Q: The target is a DUF6894 family protein from an unclassified Brevundimonas, and the stretch shown may be one domain of it. Target sequence: MQTFIFESDAGVGGQNFKWAAPLASIQDAQIEAVRTLGELLRDDGPMFWACEGARMTVSLVEGEPLFQLVVNRVISSAVDGGDAPPARGGE
The binder is a nanobody. Residues are numbered in order along each chain. Starting sequence: QVKLQQSGGGLVQPGGSLRLSCAASESILRFSTLGWYRQAPGNQRELVATIFAFDRTDYADSVKGRFTISRDNAKNTVYLQMNNLEPGDTAVYYCNLVTMPDKDNAEDYWGQGTQVTVSS

Predicted complex (target, then binder):
Amino acid sequence: MQTFIFESDAGVGGQNFKWAAPLASIQDAQIEAVRTLGELLRDDGPMFWACEGARMTVSLVEGEPLFQLVVNRVISSAVDGGDAPPARGGE
Amino acid sequence: QVKLQQSGGGLVQPGGSLRLSCAASESILRFSTLGWYRQAPGNQRELVATIFAFDRTDYADSVKGRFTISRDNAKNTVYLQMNNLEPGDTAVYYCNLVTMPDKDNAEDYWGQGTQVTVSS
């Protein structure tokens, strides 16, 4: 068993949350991170859109980050149809 | 300092049921991971069940379908319901709490142990 530190910066209320869990391996920590992030996204969709997406960083106690999960928002420029006039300024 | 007080346990016949309790002295269970471990004489301590910070649960294969871990945050108590007990479940059971009392530290606490004996 190793103690892994989870930190989320797009959790409930858009606040950072940090917690610890003893898990048998990094593979178990990866699975737990995916499950937890999925539940946070399911429960807090409006906050996800109000923030810069969702991130979860996992590390060992007093260790460097082992891995990070990131879910980004990408908004198509087609929603804003033809408002990018840099072509207007340059030929 | 967090203290974990265990209760429940005792002697039960095969097929019987017991409920173990583990009460925390402080209201910190919300972002804590709690577990139940057991140790039979001559064996290593083994993980039995875990309840994670967001109430996801996991179980050892040997107890799946028979044991249920749960948490009551209002009472600061975690439980282990043990059904259909077998002689192989005989052990000292320990509750474990892993918490972050501040943003930079994880702390690990253990209950005092509760004997469970399954015998005719």
All structures and binding effects discussed here are computed estimates, and no experiment has tested them.
The starting design is the first template, meaning the best design so far, and each mutant is compared with the current template. What happens to binding in the mutant with F to L at position 52 and R to S at position 56, both in CDR2?

A: It likely goes down, so the template stays as it is. In the template, binder F52 packs against target A21, L23 and E32. Binder R56 forms a salt bridge with target E32, yet it also lies against target R35, which carries the same charge. The model finds no reliable placement for the mutant, so its new contacts can't be read. One inference is that L, smaller and not aromatic, covers the greasy patch at A21 and L23 less well than F. The edits come together, so neither can be blamed alone.

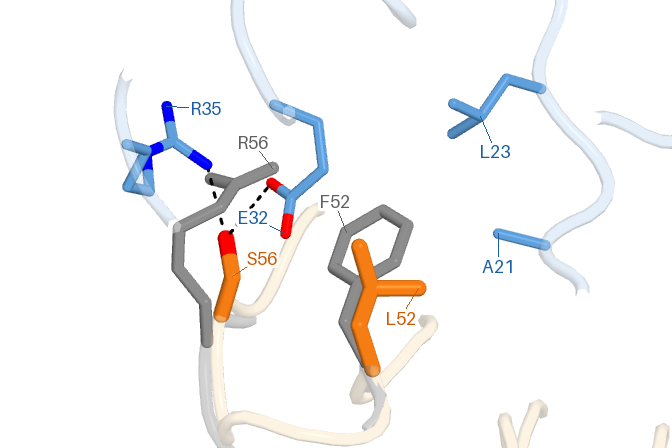
Close-up of F to L at position 52 and R to S at position 56, with the old side chains in gray, the new ones in orange, and target residues A21, L23, E32 and R35 in blue. Here and below, any dashes link polar atoms that lie close in one sampled model; the text goes by what most predictions agree on, which may be fewer bonds.

Q: Does the mutant with F to D at position 52 in CDR2 and N to K at position 96 in CDR3 bind the target less well than the template?

A: Yes, less well, by prediction, and the template is kept. F52 has the same greasy role as before, while binder N96 only grazes target P22. Again the model doesn't settle on a trustworthy pose. A likely reason is that D brings a negative charge to a spot lined by A21 and L23, with the equally negative E32 close by. What K at 96 contributes can't be separated out.

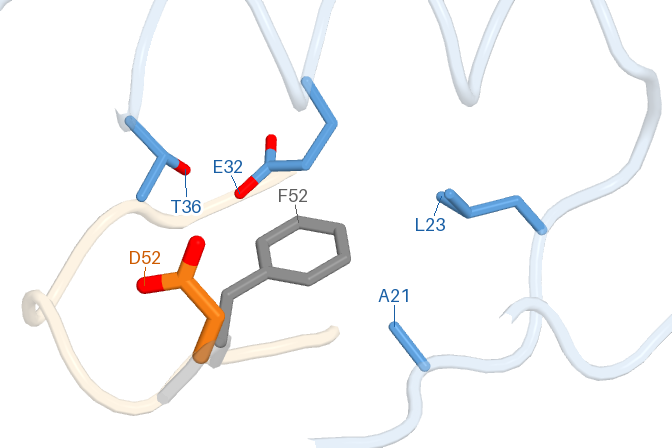
F to D at position 52, laid onto the template's pose, near target residues A21, L23, E32 and T36.

Q: Predict the direction in which F to I at position 31 in CDR1, together with D to S at position 58 in CDR2, shifts affinity for the target.

A: Neither direction; affinity is likely about unchanged, and the template isn't replaced. Binder F31 packs on target F17, and I31 reaches both F17 and W19 in the model. Binder D58 has no steady contact with the target, and neither does S58. The inference is that another greasy side chain can stand in for F at 31, at least in this pairing.

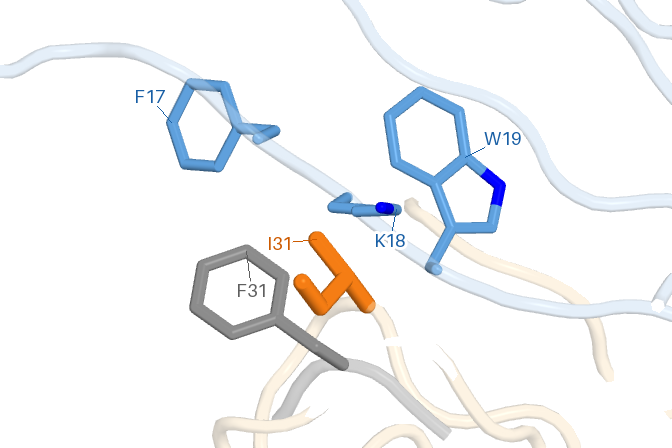
F to I at position 31, beside target residues F17, K18 and W19.

Q: After F to I at position 54 and R to D at position 56, both in CDR2, does the binder attach to the target better than before?

A: No, it is predicted to attach less well, and the template stands. Binder F54 packs on target W19, T36 and L40, and R56 pairs with E32. The mutant's modelled pose is too uncertain to show what replaces those contacts. D reverses the charge at 56, so it would probably repel E32 where R attracted it. I at 54 also gives up an aromatic ring, and the two effects are not isolated.

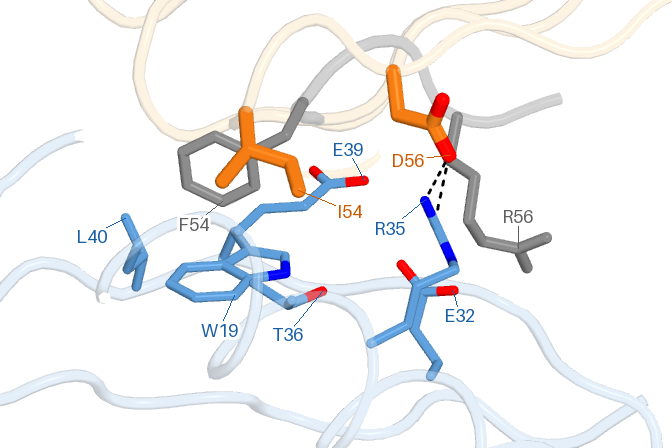
F to I at position 54 and R to D at position 56, near target residues W19, E32, R35, T36, E39 and L40.

Q: What happens to binding in the mutant with T to L at position 33 in CDR1 and D to Y at position 58 in CDR2?

A: It likely goes down, and the template carries on unchanged. The side chain of binder T33 hydrogen-bonds to the backbone of target A20 and packs on A21 and P22. D58 still has no steady contact of its own. No dependable pose emerges for the mutant, but L has no polar group with which to make T33's hydrogen bond, which may be part of the cost. The bulkier Y at 58 could matter too.

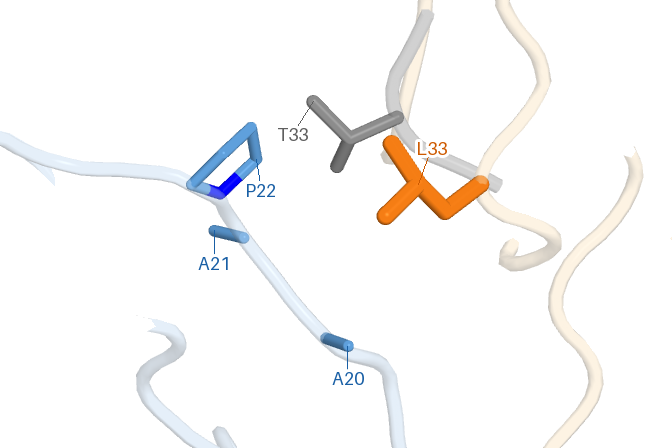
T to L at position 33, with target residues A20, A21 and P22.

Q: Does the mutant with F to T at position 54 in CDR2, M to N at position 100 and A to S at position 106, the last two in CDR3, bind less well than the template?

A: Yes, less well, according to the predictions, so the template remains. F54 packs on W19, T36 and L40, and binder M100 packs on target I5, K18, W19 and A20. Binder A106 has only slight contact with T3, I5, A20 and V61. The model can't place the mutant with confidence. All three edits bring in small or polar side chains where the target is largely greasy, which probably weakens the packing. Their separate shares are unknown.

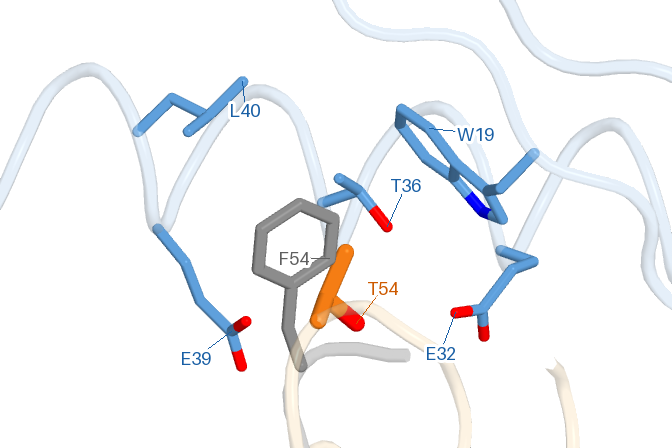
F to T at position 54, near target residues W19, E32, T36, E39 and L40.

Q: Predict the direction in which F to D at position 31 in CDR1 and R to Q at position 56 in CDR2 shift affinity for the target.

A: Downward; affinity likely drops, and the template is retained. F31 packs on F17, and R56 holds its salt bridge with E32 while leaning on R35. The mutant's pose is unresolved, so no new contacts can be listed. A charged D is a poor match for the aromatic F17, which I at 31 still packed against. Q at 56 can't form a salt bridge, but its effect isn't isolated here.

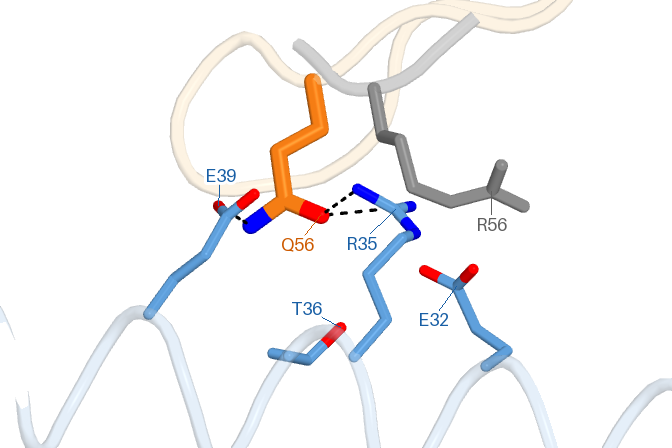
R to Q at position 56, near target residues E32, R35, T36 and E39.

Q: With A to V at position 53 and D to E at position 58 in CDR2, plus M to I at position 100 in CDR3, does the binder attach better than before?

A: No, about as before, by prediction, and the template keeps its place. Binder A53 packs on W19, and V53 adds F17. E58 forms a salt bridge with R35 that D58 lacked, I100 keeps all four of M100's contacts, and the unedited binder D104 gains a salt bridge with K18. Nothing in the contacts explains why these additions bring no predicted gain. M and I are both greasy, so I may simply do M's job at 100.

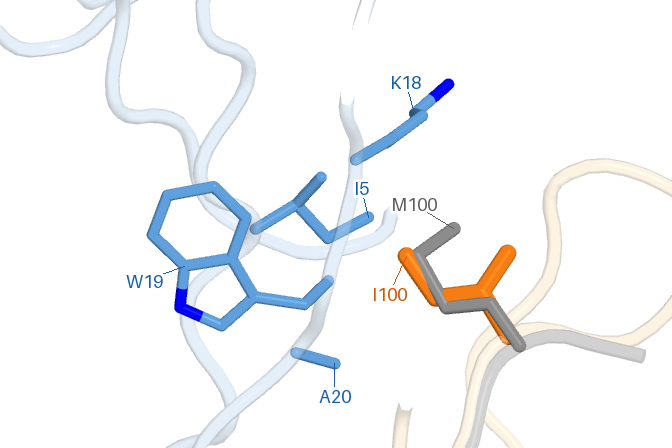
M to I at position 100, packed among target residues I5, K18, W19 and A20.

Q: What happens to binding in the mutant with K to D at position 103 and A to V at position 106, both in CDR3?

A: It likely goes up, and this mutant becomes the new template. Position 103 hydrogen-bonds to K18 through the binder's own backbone, and that bond survives the edit. A106 only brushed its neighbors, whereas V106 packs on I5, A20 and V61. The larger greasy side chain probably fills that area better. D at 103 also puts a negative charge near the positive K18, where K had a matching positive one. The two edits aren't tested apart.

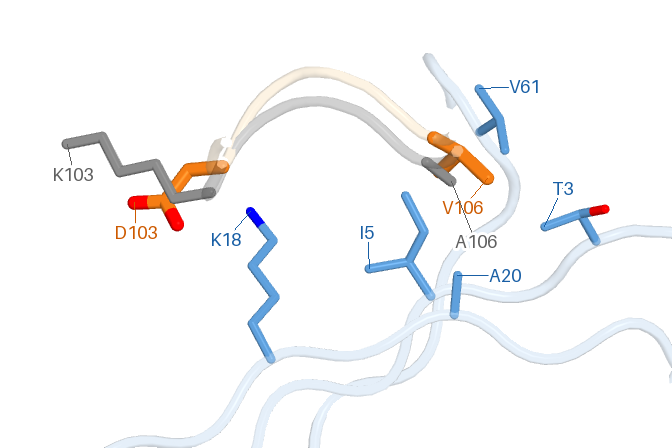
K to D at position 103 and A to V at position 106, near target residues T3, I5, K18, A20 and V61.

Q: On this new template, does the mutant with D to T at position 58 in CDR2 and N to G at position 96 in CDR3 bind the target less well?

A: Yes, less well, as modelled, so the template with D103 and V106 stays. Here D58 lightly touches R35 and N96 lightly touches P22. Both contacts vanish in the mutant, and the unedited F54 loses its packing on F17. T carries no charge to attract R35, which may explain part of the drop. The loss of N96 may explain another part.

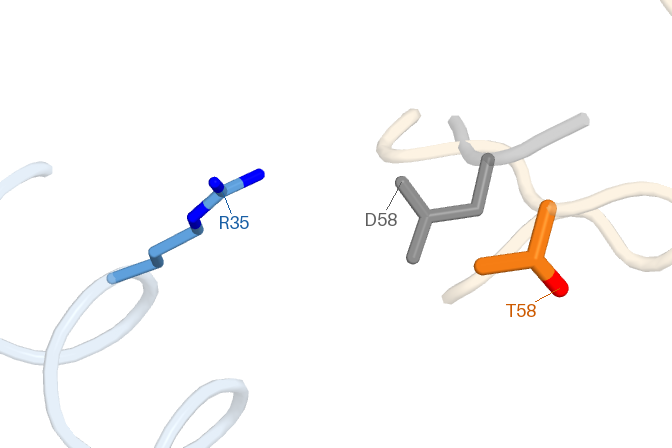
D to T at position 58, beside target residue R35.

Q: Predict the direction in which R to N at position 56 in CDR2 and T to Y at position 99 in CDR3 shift affinity for the target.

A: Upward; affinity likely rises, and by a large margin, so this mutant is the new template. R56's salt bridge with E32 gives way to hydrogen bonds from N56 to E32 and E39, and N56 still packs on R35. The backbone of binder T57 gains a hydrogen bond to R35, while V106 loses its packing on I5. N can bond to the acids without placing a positive charge beside R35. That can't be the whole story, since the mutants with the uncharged S and Q at 56 are predicted to be weaker, each alongside another edit. Position 99 has no steady contact before or after, so the part played by Y is unclear.

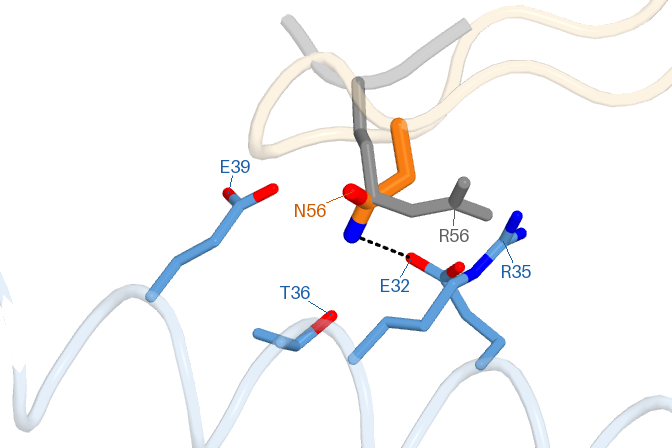
R to N at position 56, near target residues E32, R35, T36 and E39.

Q: After A to K at position 53 in CDR2 and N to L at position 96 in CDR3, does the binder attach to the target better than before?

A: No, it is expected to attach much less well, and the template is unchanged. K53 packs on both F17 and W19, where A53 touched only W19, but F31 loses its hold on F17. L96 grazes P22 just as N96 did. V at 53 reached the same two aromatics without a predicted loss, so the charge on K is a plausible culprit. L at 96 can't be ruled out.

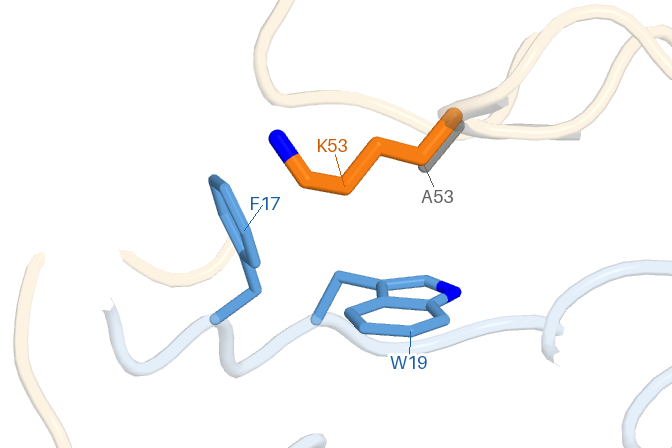
A to K at position 53, against target residues F17 and W19.

Q: What happens to binding in the mutant with T to P at position 33 in CDR1 and D to Y at position 103 in CDR3?

A: It likely goes down sharply, and the template holds. T33 bonds to the backbone of A20 and packs on A21 and P22. D103 packs on K18 as well as bonding to it through its backbone. The mutant has no pose worth reading contacts from. Like L, P has no side-chain group to make T33's hydrogen bond, a likely loss. Y also removes the negative charge near K18, and the two effects stay entangled.

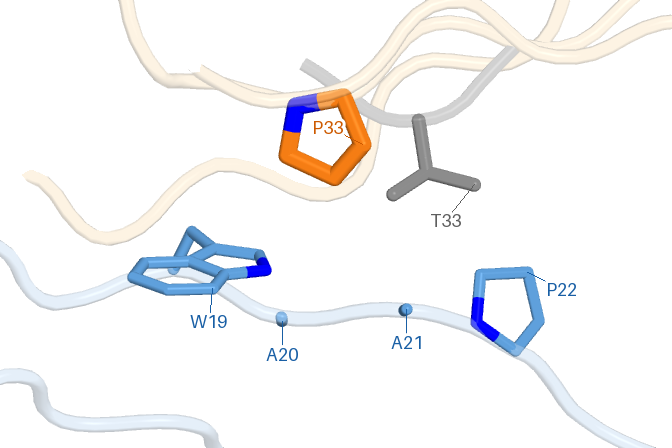
T to P at position 33, near target residues W19, A20, A21 and P22.

Q: Does the mutant with F to L at position 52 and A to S at position 53, both in CDR2, bind less well than the template?

A: Yes, far less well, by prediction, so the template is kept. This time the contacts can be read. L52 touches E32 but loses A21 and L23, while S53 still packs on W19. Nearby, F54 loses F17 and T57 loses its backbone bond to R35. The smaller L probably can't cover what F covers, though S at 53 may share the blame.

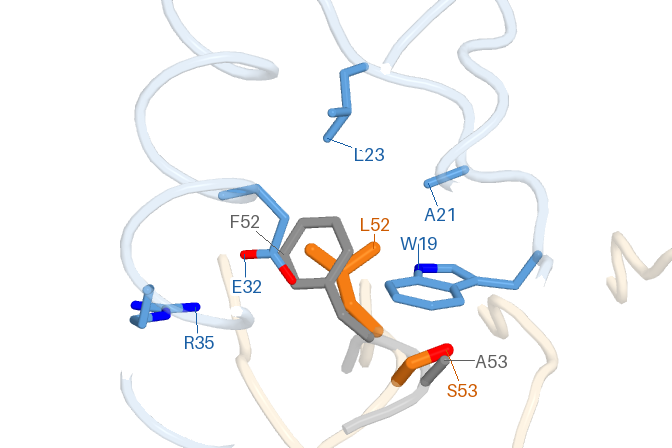
F to L at position 52 and A to S at position 53, near target residues W19, A21, L23, E32 and R35.

Q: Predict the direction in which R to S at position 30 and F to I at position 31 in CDR1, with A to P at position 53 in CDR2, shift affinity for the target.

A: Upward; affinity likely rises, and this mutant becomes the template. Position 30 has no steady contact either way. I31 gives up F17 and merely skims W19, P53 packs on W19 as A53 did, and N56 adds packing on E32. These changes don't clearly account for the gain, and no single edit can be credited with it. They do suggest that F31's packing on F17 is dispensable in this setting.

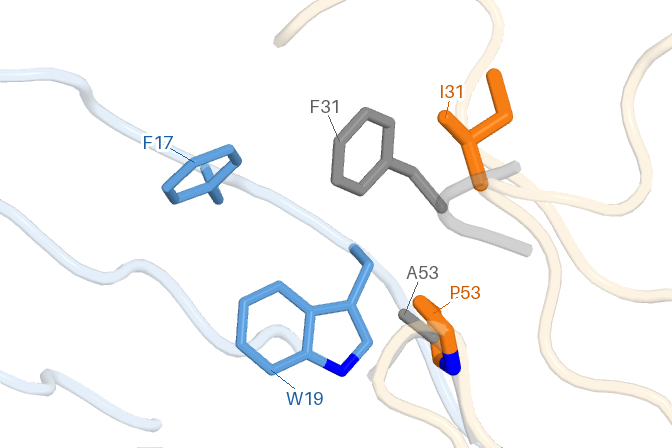
F to I at position 31 and A to P at position 53, near target residues F17 and W19.

Q: After P to W at position 53 in CDR2, with V to D at position 98 and M to D at position 100 in CDR3, does the binder attach better than before?

A: No, much less well, the predictions say, and the template stays. P53 packs on W19, binder V98 on A20 and P22, and M100 on I5, K18, W19 and A20. The model offers no firm placement for the mutant. Two negative charges set against mostly greasy contacts are a likely cause, though the bulky W at 53 arrives with them and may also hurt.

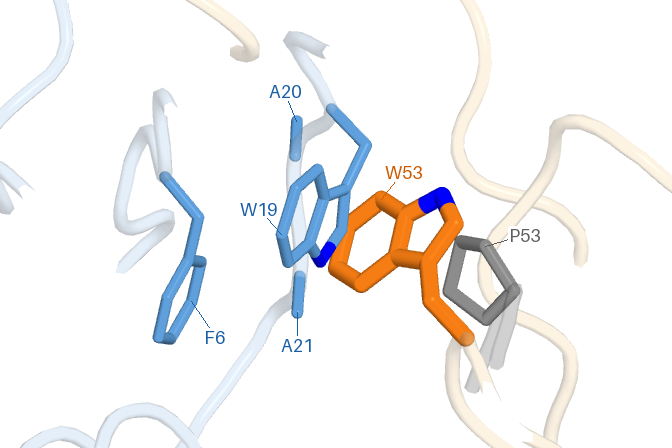
P to W at position 53, laid onto the template's pose, near target residues F6, W19, A20 and A21.

Q: What happens to binding in the mutant with P to N at position 53 and F to W at position 54, both in CDR2?

A: It likely goes down, and the template remains. N53 still packs on W19, and W54 keeps all of F54's contacts: F17, W19, T36 and L40. The differences lie nearby. N56 loses its packing on E32, and D58 now sits close to E32, so two negative charges face each other. That repulsion may contribute. V106 gains contact with T3, without any predicted benefit overall.

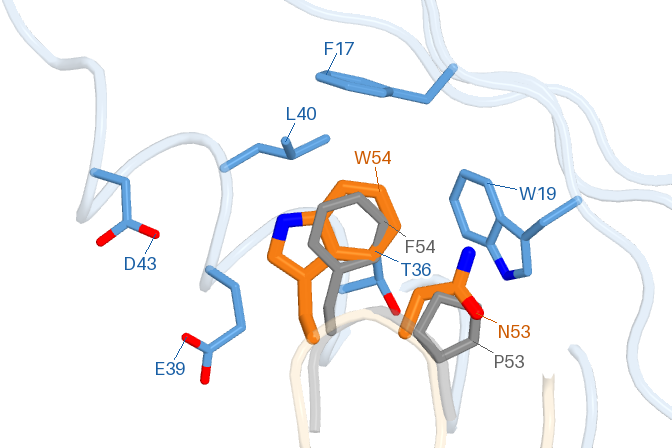
P to N at position 53 and F to W at position 54, near target residues F17, W19, T36, E39, L40 and D43.

Q: Does the mutant with D to N at position 58 in CDR2 and V to A at position 98 in CDR3 bind the target less well than the template?

A: Yes, less well, by prediction, so the template is not replaced. In this template D58 forms a salt bridge with R35, and the uncharged N58 only grazes it. A98 keeps P22 but loses A20, as a smaller side chain might. Binder Y37 gains packing on M1 and V106 gains T3, which doesn't appear to compensate. Either edit could be responsible.

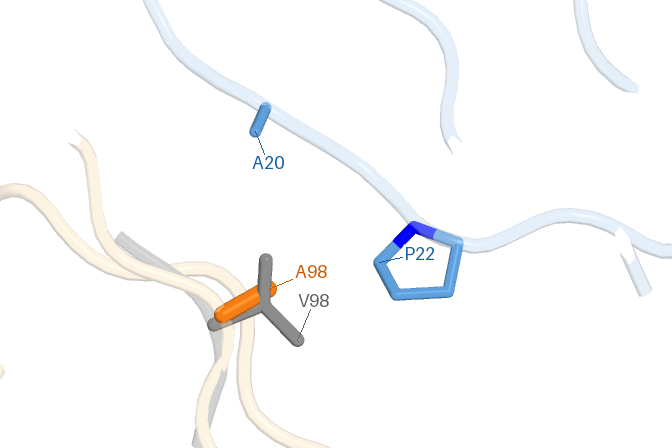
V to A at position 98, near target residues A20 and P22.

Q: Predict the direction in which V to F at position 98, M to F at position 100 and D to W at position 103, all in CDR3, shift affinity for the target.

A: Downward; affinity likely drops by a wide margin, and the template stays. F98 touches more of the target than V98, adding T3 and A21, and F100 keeps all of M100's contacts. V106 also picks up T3. W103, however, loses the backbone bond to K18 and has no steady contact, and it lacks D's negative charge. That loss is a plausible reason, but the larger rings at 98 and 100 may also fit badly.

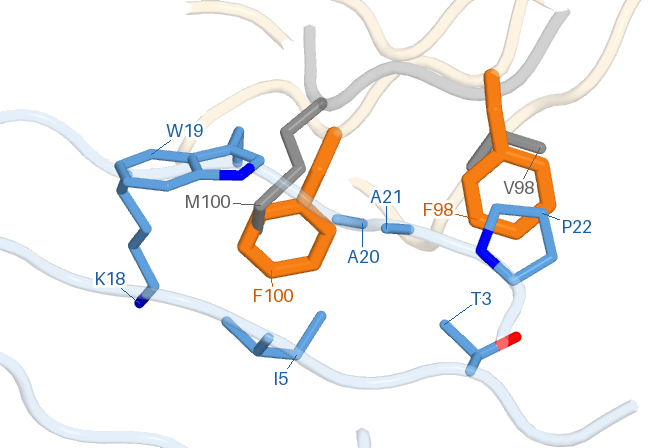
V to F at position 98 and M to F at position 100, near target residues T3, I5, K18, W19, A20, A21 and P22.

Q: Which design is the best overall?

A: It is the current template, which carries S30, I31, P53, N56, Y99, D103 and V106. It is predicted to bind far better than the starting design, and its modelled interface is confident. Best sequence: QVKLQQSGGGLVQPGGSLRLSCAASESILSISTLGWYRQAPGNQRELVATIFPFDNTDYADSVKGRFTISRDNAKNTVYLQMNNLEPGDTAVYYCNLVYMPDDDNVEDYWGQGTQVTVSS

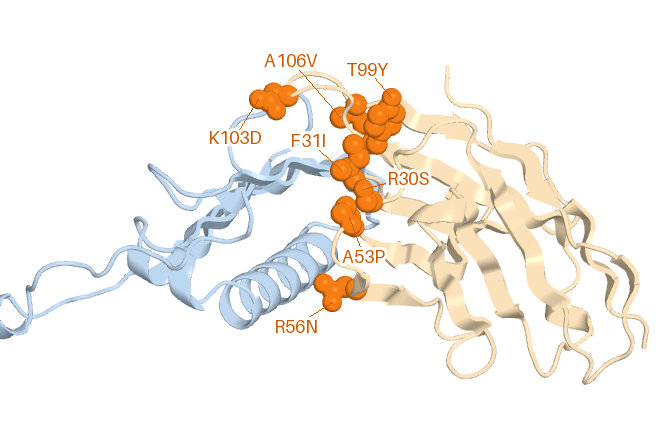
The whole complex, with the target in pale blue, the binder in pale orange, and the side chains that differ from the start as orange spheres.

Q: What does this target want from a binder?

A: The predictions favor a greasy core with a few well-placed polar contacts around it. In CDR2, F52 covers A21 and L23, and F54 covers F17, W19 and L40. Every replacement tried at either position falls in a weaker mutant, even W at 54, which keeps the contacts. In CDR3, V98 suits A20 and P22, while A, F and D there all come with losses. Position 100 wants a greasy side chain: M works and I seems equivalent, but N, D and F appear only in weaker mutants. V at 106 looks better than A.

Around that core, T33 is worth keeping for its bond to the backbone of A20. N at 56 is favored beside E32, E39 and R35, where S, Q and D do worse in combination. An acid at 58 can pair with R35, though that matters less clearly in the early template. D at 103 suits K18, and Y or W there coincides with large losses.

At 53, against W19, P is in the best design and V is tolerated, while K, S, N and W all appear in weaker mutants. Position 31 accepts I as well as F, but probably not D.

The things to avoid are charges against the greasy patch, shrinking F52, and trusting added contacts by themselves. Most edits were made in groups, so these lessons are inferences about positions, not proven effects of single changes.